# Fitting an antibody Fv to the toxin CcdB

A surface that mixes exposed hydrophobic groups with charges of both signs poses a problem for a binder: it must cover the former without stripping the latter of water and leaving them unpaired. The site considered here, on the toxin CcdB from Campylobacterota, was such a surface, formed largely from loops and helices.

Target sequence: MAQFDVYPNPNESSAALFPYLVDITNPLHDDLKLRVVVPLCSDGAAIRHLNPIFTIEGKAVYLSVMDIAGVPASLLSKAPVANLSEKHSEIIDAIDFLLNGF

Starting Fv: VH: EVQLQESGPSLVKPSQTLSLTCSVTGDSITRGYWNWIRKFPGNKLEYMGYIYKSGTTYYNPSLKSRISITRDTSKNQYYLQLNSVTTEDTATYYCAREIGLGGFDYWGQGTTLTVSS VL: DVLMTQTPLSLPVSLGDQASISCRSSQSLLDRYGNNYLEWYLQKPGQSPKLLIYKASNRASGVPDRFSGSGSGTDFTLKISRVEAEDLGVYYCFQAFYILGTFGAGTKLELK

Here is the predicted structure of the unmutated complex.
Amino acid sequence: MAQFDVYPNPNESSAALFPYLVDITNPLHDDLKLRVVVPLCSDGAAIRHLNPIFTIEGKAVYLSVMDIAGVPASLLSKAPVANLSEKHSEIIDAIDFLLNGF
Amino acid sequence: EVQLQESGPSLVKPSQTLSLTCSVTGDSITRGYWNWIRKFPGNKLEYMGYIYKSGTTYYNPSLKSRISITRDTSKNQYYLQLNSVTTEDTATYYCAREIGLGGFDYWGQGTTLTVSS
Amino acid sequence: DVLMTQTPLSLPVSLGDQASISCRSSQSLLDRYGNNYLEWYLQKPGQSPKLLIYKASNRASGVPDRFSGSGSGTDFTLKISRVEAEDLGVYYCFQAFYILGTFGAGTKLELK
Repeated sequence: MAQFDVYPNPNESSAALFPYLVDITNPLHDDLKLRVVVPLCSDGAAIRHLNPIFTIEGKAVYLSVMDIAGVPASLLSKAPVANLSEKHSEIIDAIDFLLNGF
Repeated sequence: EVQLQESGPSLVKPSQTLSLTCSVTGDSITRGYWNWIRKFPGNKLEYMGYIYKSGTTYYNPSLKSRISITRDTSKNQYYLQLNSVTTEDTATYYCAREIGLGGFDYWGQGTTLTVSS
Repeated sequence: DVLMTQTPLSLPVSLGDQASISCRSSQSLLDRYGNNYLEWYLQKPGQSPKLLIYKASNRASGVPDRFSGSGSGTDFTLKISRVEAEDLGVYYCFQAFYILGTFGAGTKLELK
């Protein structure tokens, strides 16, 4: 697993709203059994500056930074479907905006 | 007190490049979103784009091939460049600060630019 | 693009009147947390626009309480309880929900 890998959401009860999870955990922390993920949301509208939009498997989804969470690494057992490392600045800016505002 | 001030030429010929400066005092452009907005004759407002504290930019798709927003953090200034202007680019140009909770809370006084042959 | 429709485009008033300005968006501005990303601006003659209301109903710093914003989803209203001379000018709504923000066409508040 690599930073910014995109996984299918394994939780069937939330997968319709959150089809994917983005692993944002830095490789320095790969020895931990937890990963920090941000869901990609399929429904609703993106909030300006807070929720950048990406295309994953031909679907428009937005990064739901308010739903950032720690999950067991074992939950991310399937192969990733994409990697968003080229979007690093957009993802970090959204998290920075959430945490620090200006 | 935060103040923004636009500067640049008031007249540009068609096909030339418009270049404007926003000078900021009372705050640092290394924080927040720094925007360009213009008002056409007839009072229509158009959002043009921003530069974020990280240096990341966003541009209105209608302008994407012609617009560039840059900054010089050492001067606390950010810039608008609009290429290949036409008479339809005649407007008053504003720079504006954007707070994280929403809203353009401080605007420059505006600078009127006319595109005419 | 999200279309913002303001009505009326011109609103003649007498000082002391109540004024009401409508803004309607072509798409919902309501997030799943209950926030509405609609802003109101006033541009007085010879001045730059000034923020009056953010998130549909919150007055910006220094804005008198005679200004109030309301609405949700696609329909929003700005009310001025008692119009004063310094309230004259053009009022704009702005949607700040999508990354490409869009303005309404403006409502000119003017004396009869």

Residues were numbered sequentially along each chain, not by an antibody convention. Every structure and outcome described here was computed, and no affinity was measured. Each variant was made from the running best and compared with it, and a replacement was carried forward only if it ranked higher.

## The binding loops of VH and VL

The starting Fv could not be placed reliably on the target, so the contacts of its residues were unknown. One of these residues, in CDR-H2, was altered by VH Tyr52→Arg. The replacement was predicted to be neutral. The arginine formed salt bridges with target Asp93 and Asp96, and also lay against Asp93 and hydrogen-bonded to its backbone. These plausible contacts brought no net gain, perhaps because pairing charges also costs some of their hydration.

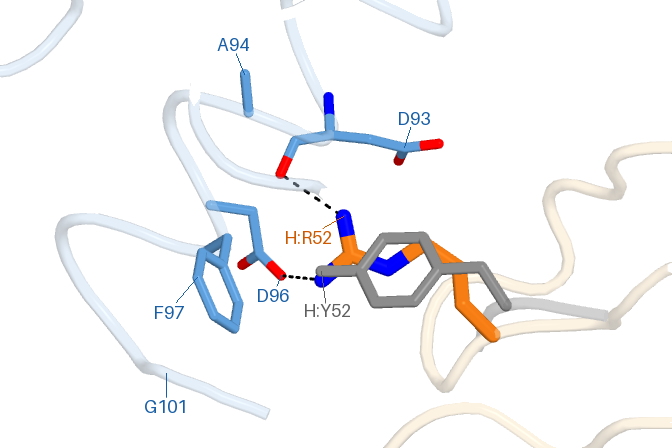
VH Tyr52→Arg is shown with the old side chain in gray, the new one in orange, and target Asp93, Ala94, Asp96, Phe97 and Gly101 in blue. Here and below, any dashes link polar atoms that lie close in one sampled model; some don't hold up in repeat predictions, and the text doesn't count them.

VL Ile99→Val shortened a branched side chain in CDR-L3. The variant ranked about level with the start, and its position on the target remained uncertain.

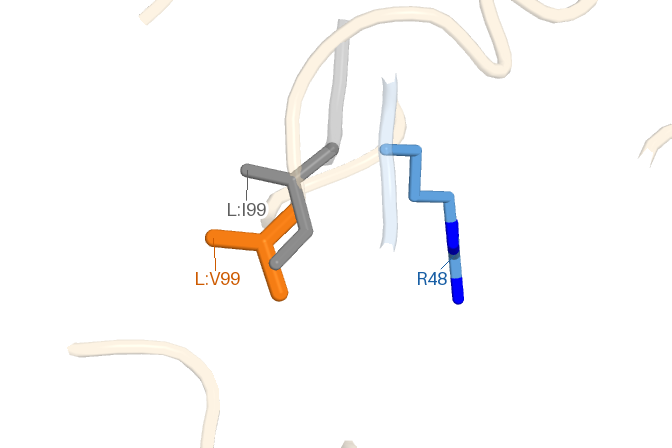
VL Ile99→Val is shown with target Arg48.

In CDR-H1, VH Arg31→Val exchanged a long cation for a small hydrophobic group. Predicted affinity was essentially unchanged, and no dependable binding geometry emerged.

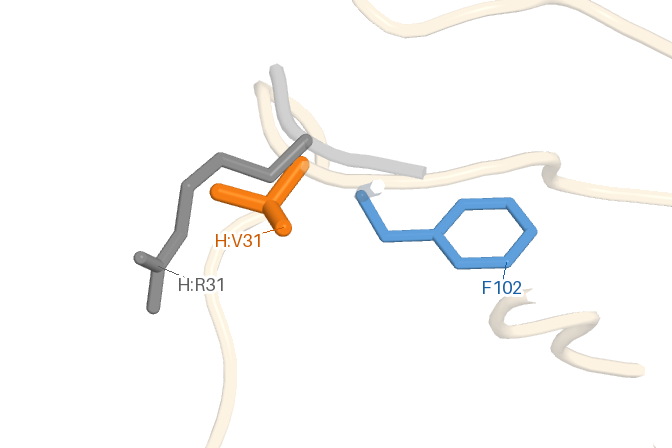
VH Arg31→Val is shown with target Phe102.

VL Arg32→Ser removed a positive charge from CDR-L1. This too was predicted to be neutral, in a complex too uncertain to interpret.

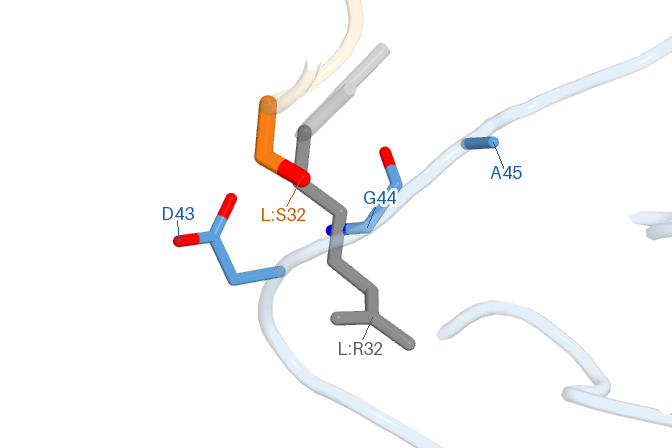
VL Arg32→Ser is shown with target Asp43, Gly44 and Ala45, the old binder superimposed on the new pose.

VH Lys53→Val put a short, nonpolar side chain in place of a CDR-H2 amine. It was expected neither to help nor to hurt, and the Fv still lacked a settled orientation.

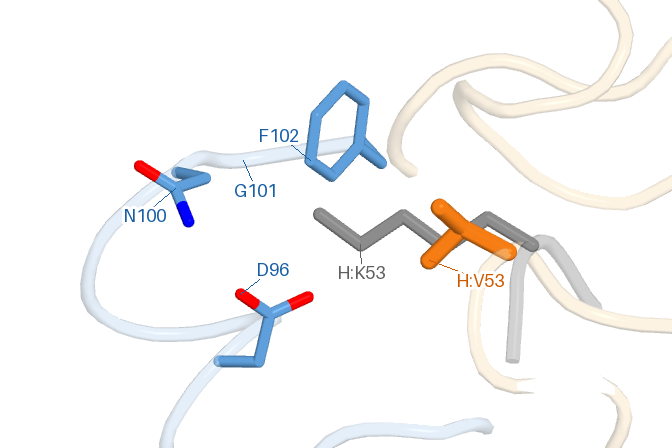
VH Lys53→Val is shown with target Asp96, Asn100, Gly101 and Phe102.

## Around the target's Arg48 loop

VH Glu98→Lys reversed a charge in CDR-H3. The replacement was predicted to be deleterious. Neither complex was defined well enough to supply a structural explanation, although the result suggested that the negative charge was useful.

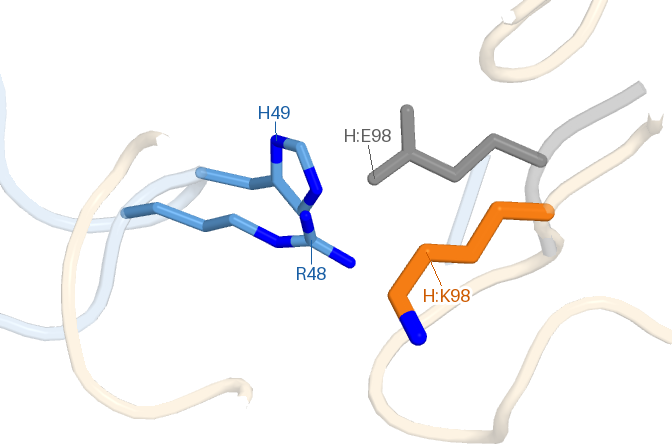
VH Glu98→Lys is shown with target Arg48 and His49.

VH Phe104→Trp enlarged an aromatic residue in the same loop. The ranking scarcely moved, leaving the starting Fv as the running best. The tryptophan only grazed target Arg48, probably too lightly to matter.

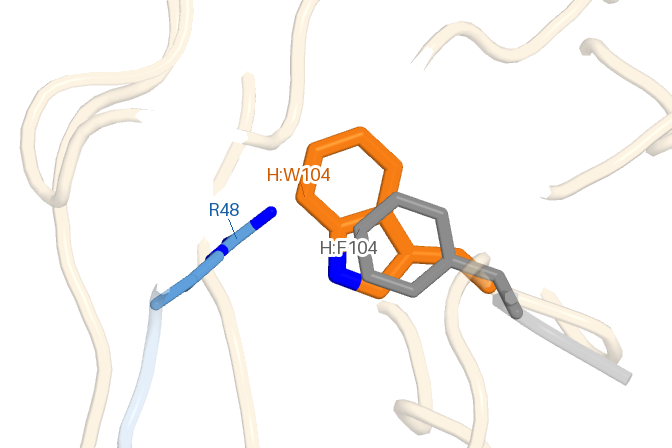
VH Phe104→Trp is shown with target Arg48.

VL Phe97→Leu exchanged a CDR-L3 ring, whose contacts were likewise unknown, for a smaller aliphatic group. Predicted affinity increased, and the variant became the running best. The Fv now had a defined position, with VL Leu97 resting against target Ala45 and Ile47 and forming a main-chain hydrogen bond with the backbone of target Arg48. Any residue could in principle supply such a bond, so leucine's advantage may have been a shape that let the backbones approach.

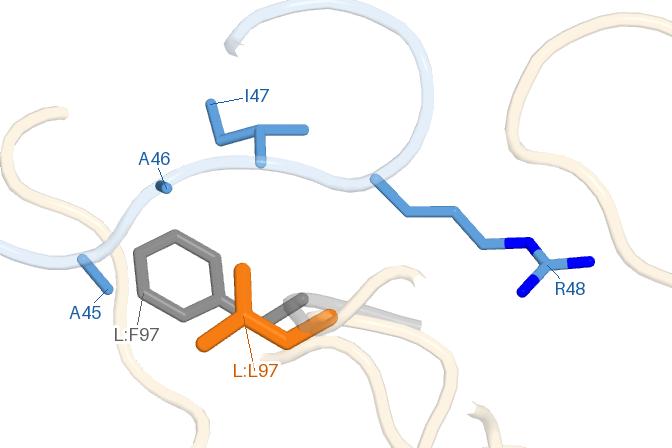
VL Phe97→Leu is shown with target Ala45, Ala46, Ile47 and Arg48.

VH Glu98→Asp shortened an acid that, in the new running best, formed a salt bridge with target Arg48 and both touched and hydrogen-bonded to target His49. The variant was a far poorer predicted binder, and it could no longer be placed with confidence. Together with the lysine result, this suggested that the position needed both negative charge and sufficient reach. A chemically conservative replacement can be geometrically severe.

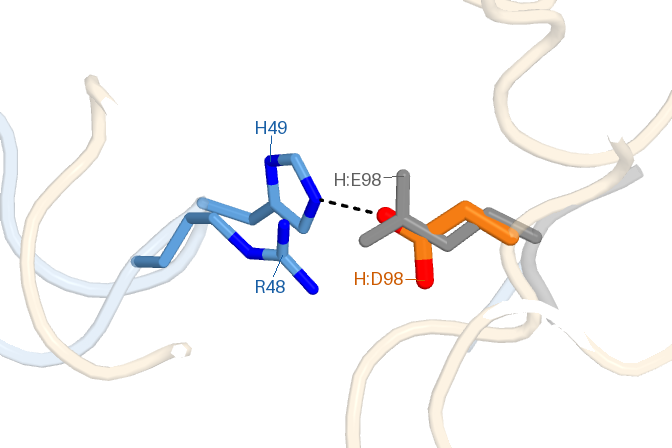
VH Glu98→Asp is shown with target Arg48 and His49.

VL Tyr33→Glu replaced a CDR-L1 ring that lay against target Ile47. The variant ranked lower. Glutamate made no persistent contact with the target, and a hydrogen bond gained elsewhere, from VH Lys53 to the backbone of target Gly101, did not make up the difference. A carboxylate was presumably a poor substitute for an aromatic face beside isoleucine.

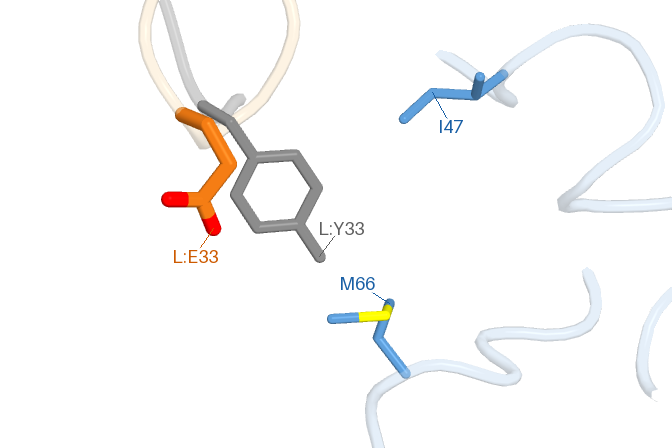
VL Tyr33→Glu is shown with target Ile47 and Met66.

## The target's aromatic residues and the adjoining loop

VH Arg31→Gly removed a side chain that only brushed target Phe102. The replacement was expected to hurt, and the modelled placement became unreliable. So light a contact hardly explained the loss. Glycine may have loosened CDR-H1 in a way that valine would not, although the neutral valine result came from the poorly defined starting complex.

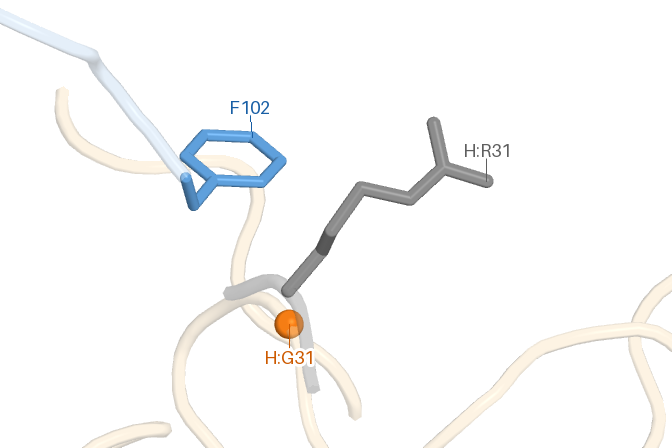
VH Arg31→Gly is shown with target Phe102.

VH Tyr33→Phe deleted the hydroxyl from a CDR-H1 ring nestled against target His49 and Phe97. It was predicted to be beneficial and joined VL Leu97 in the running best. Phenylalanine kept the same partners, so the contacts alone did not account for the gain. One possibility was that the hydroxyl had been partly buried without a good hydrogen-bonding partner.

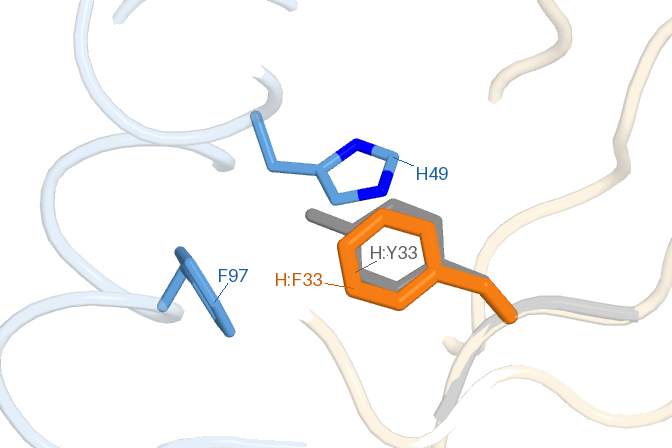
VH Tyr33→Phe is shown with target His49 and Phe97.

VL Tyr98→Gln altered a CDR-L3 residue that made only glancing contact with target Ala45, Ala46 and Arg48. The variant ranked higher and became the running best. The glutamine hydrogen-bonded to target Arg48 through its own backbone. The benefit may therefore have come from letting the loop settle once the bulky ring was gone, more than from the new amide itself.

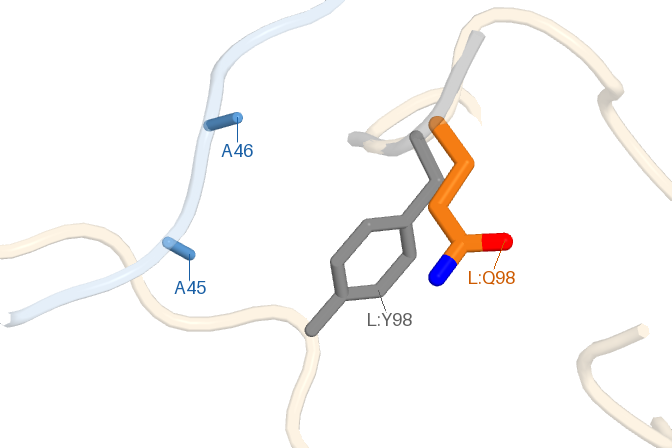
VL Tyr98→Gln is shown with target Ala45 and Ala46.

## The target's acidic helix and C terminus

VH Thr56→Arg replaced a CDR-H2 residue that hydrogen-bonded to target Asp93. The predicted effect was neutral, so threonine was retained. Arginine lay along target Ser89, Glu90 and Asp93 and formed a salt bridge with Asp93. The cost of ordering and partly dehydrating a long side chain may have cancelled the value of its broader contact.

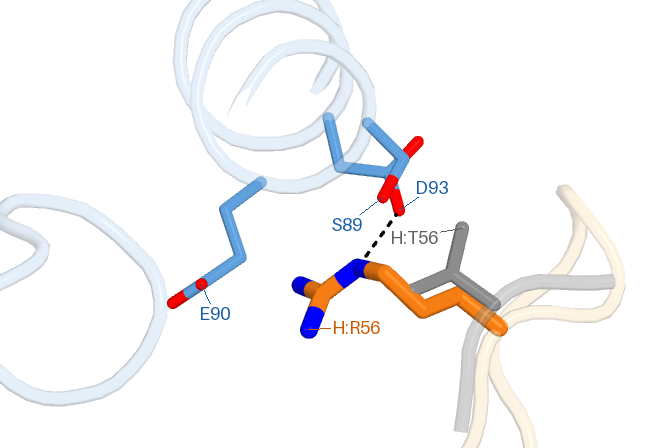
VH Thr56→Arg is shown with target Ser89, Glu90 and Asp93.

VH Tyr52→Leu removed a phenol that rested on target Asp93 and hydrogen-bonded to target Asp96. Predicted affinity decreased. Leucine scarcely reached Asp93, although elsewhere VH Tyr47 gained packing against target Arg48 and VH Tyr50 gained a hydrogen bond to target His49. The position appeared to favor a long side chain with a polar end able to engage Asp96, which tyrosine and the earlier arginine both provided.

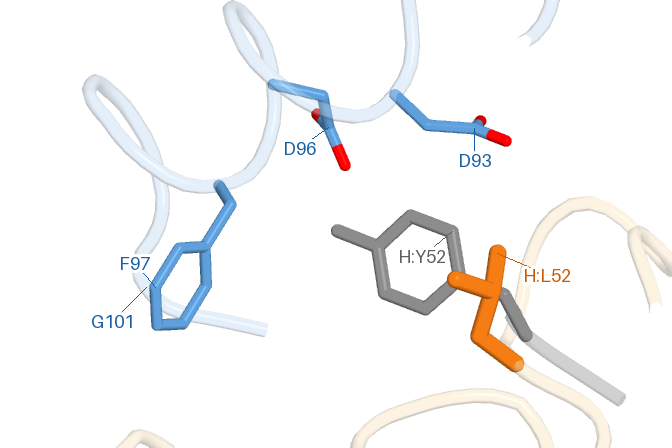
VH Tyr52→Leu is shown with target Asp93, Asp96, Phe97 and Gly101.

In CDR-H3, VH Ile99→Arg introduced a charge where isoleucine had leaned on target Phe102. The variant was a better predicted binder and took over as the running best. Arginine also packed against Phe102, with no new salt bridge to explain the improvement. Its guanidinium group may have interacted favorably with the aromatic ring, or its charge may have complemented the acidic end of the target.

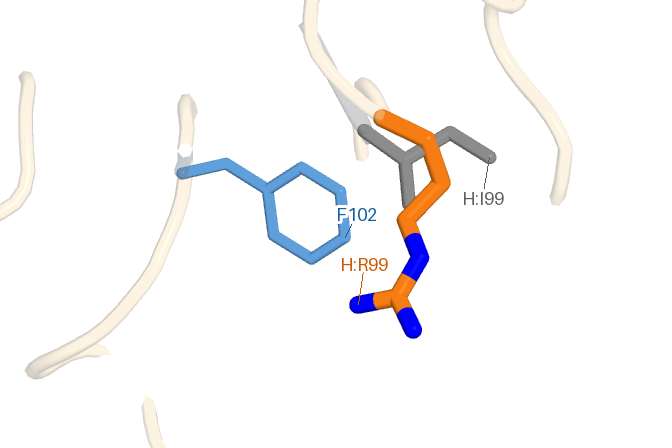
VH Ile99→Arg is shown with target Phe102.

VH Thr56→Lys changed the threonine that was still hydrogen-bonded to target Asp93. This replacement was predicted to be deleterious. Lysine touched target Ser89 and Glu90 but did not engage Asp93. Elsewhere, VH Tyr50 gained a hydrogen bond to target His49, while VL Leu97 lost its packing against target Ile47. Since threonine and arginine both held Asp93, that interaction probably mattered more than positive charge alone, though the distant loss may also have contributed.

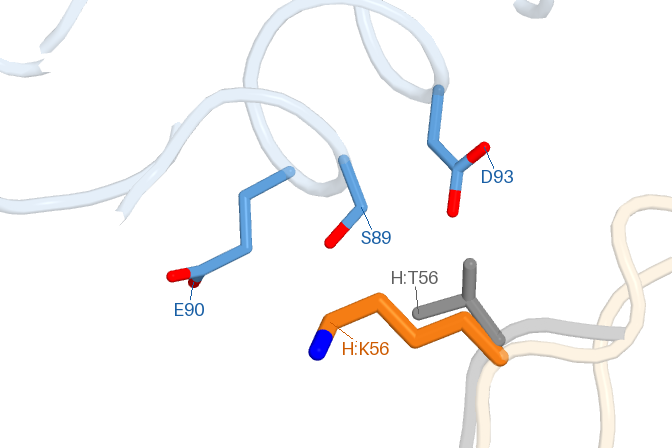
VH Thr56→Lys is shown with target Ser89, Glu90 and Asp93.

VH Ser54→Gly removed the side chain of another CDR-H2 residue hydrogen-bonded to target Asp93. The variant ranked below the running best. Glycine made no lasting contact with the target, and the missing bond, perhaps with added loop flexibility, was the likely cause.

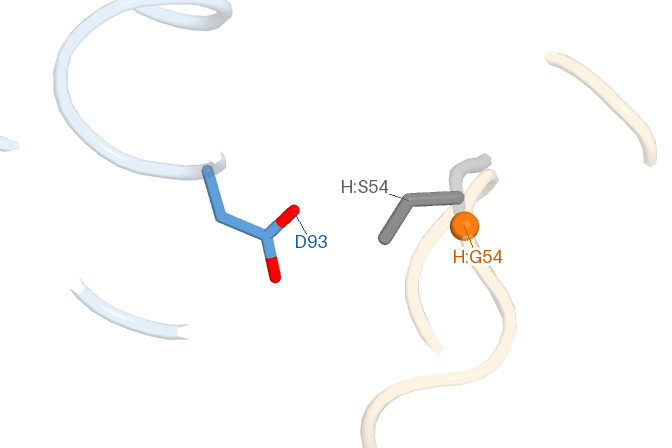
VH Ser54→Gly is shown with target Asp93.

## The interface as a whole

The best design overall carried VH Tyr33→Phe + VH Ile99→Arg + VL Phe97→Leu + VL Tyr98→Gln. It ranked far above the starting Fv, and its interface was predicted with confidence.

Final Fv: VH: EVQLQESGPSLVKPSQTLSLTCSVTGDSITRGFWNWIRKFPGNKLEYMGYIYKSGTTYYNPSLKSRISITRDTSKNQYYLQLNSVTTEDTATYYCARERGLGGFDYWGQGTTLTVSS VL: DVLMTQTPLSLPVSLGDQASISCRSSQSLLDRYGNNYLEWYLQKPGQSPKLLIYKASNRASGVPDRFSGSGSGTDFTLKISRVEAEDLGVYYCFQALQILGTFGAGTKLELK

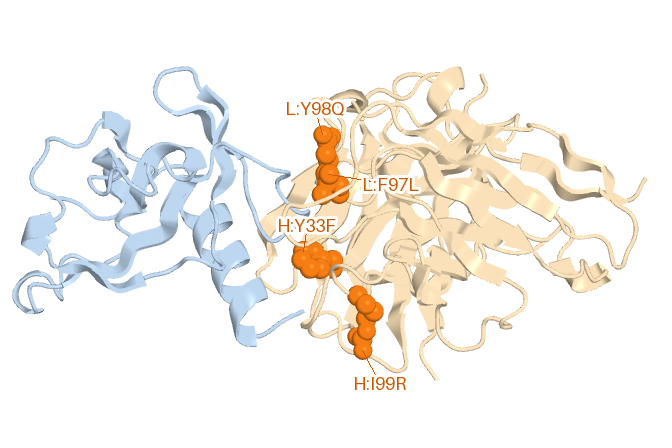
The final complex is shown with the target in pale blue, the Fv in pale orange, and the side chains that differ from the start as orange spheres.

At the target's Ala45–His49 loop, the predictions favored close backbone contact within hydrophobic surroundings. Leucine at VL 97 and glutamine at VL 98 were preferred to the original aromatic residues, while VL Tyr33 covered target Ile47. VH 98 called for glutamate to reach target Arg48 and His49, and VH 33 for a phenyl ring against target His49 and Phe97. VH Leu101 also spanned target Ile47, Arg48 and Phe97, but was never varied.

Along the acidic helix, the predictions favored hydrogen-bond donors: VH Ser54 and Thr56 for target Asp93, and VH Tyr52 for target Asp96. Beside target Phe102, arginine was preferred to isoleucine at VH 99. VH Lys53 and VL Arg32 formed salt bridges with target Asp96 and Asp67, respectively, in the final model, so their neutral replacements in the uncertain starting complex did not establish that they were dispensable.

The changes to avoid, according to the predictions, were shortening the acid or reversing the charge at VH 98, placing a carboxylate at VL 33, introducing glycine at VH 31 or VH 54, and giving up polar contacts with the helix aspartates through leucine at VH 52 or lysine at VH 56.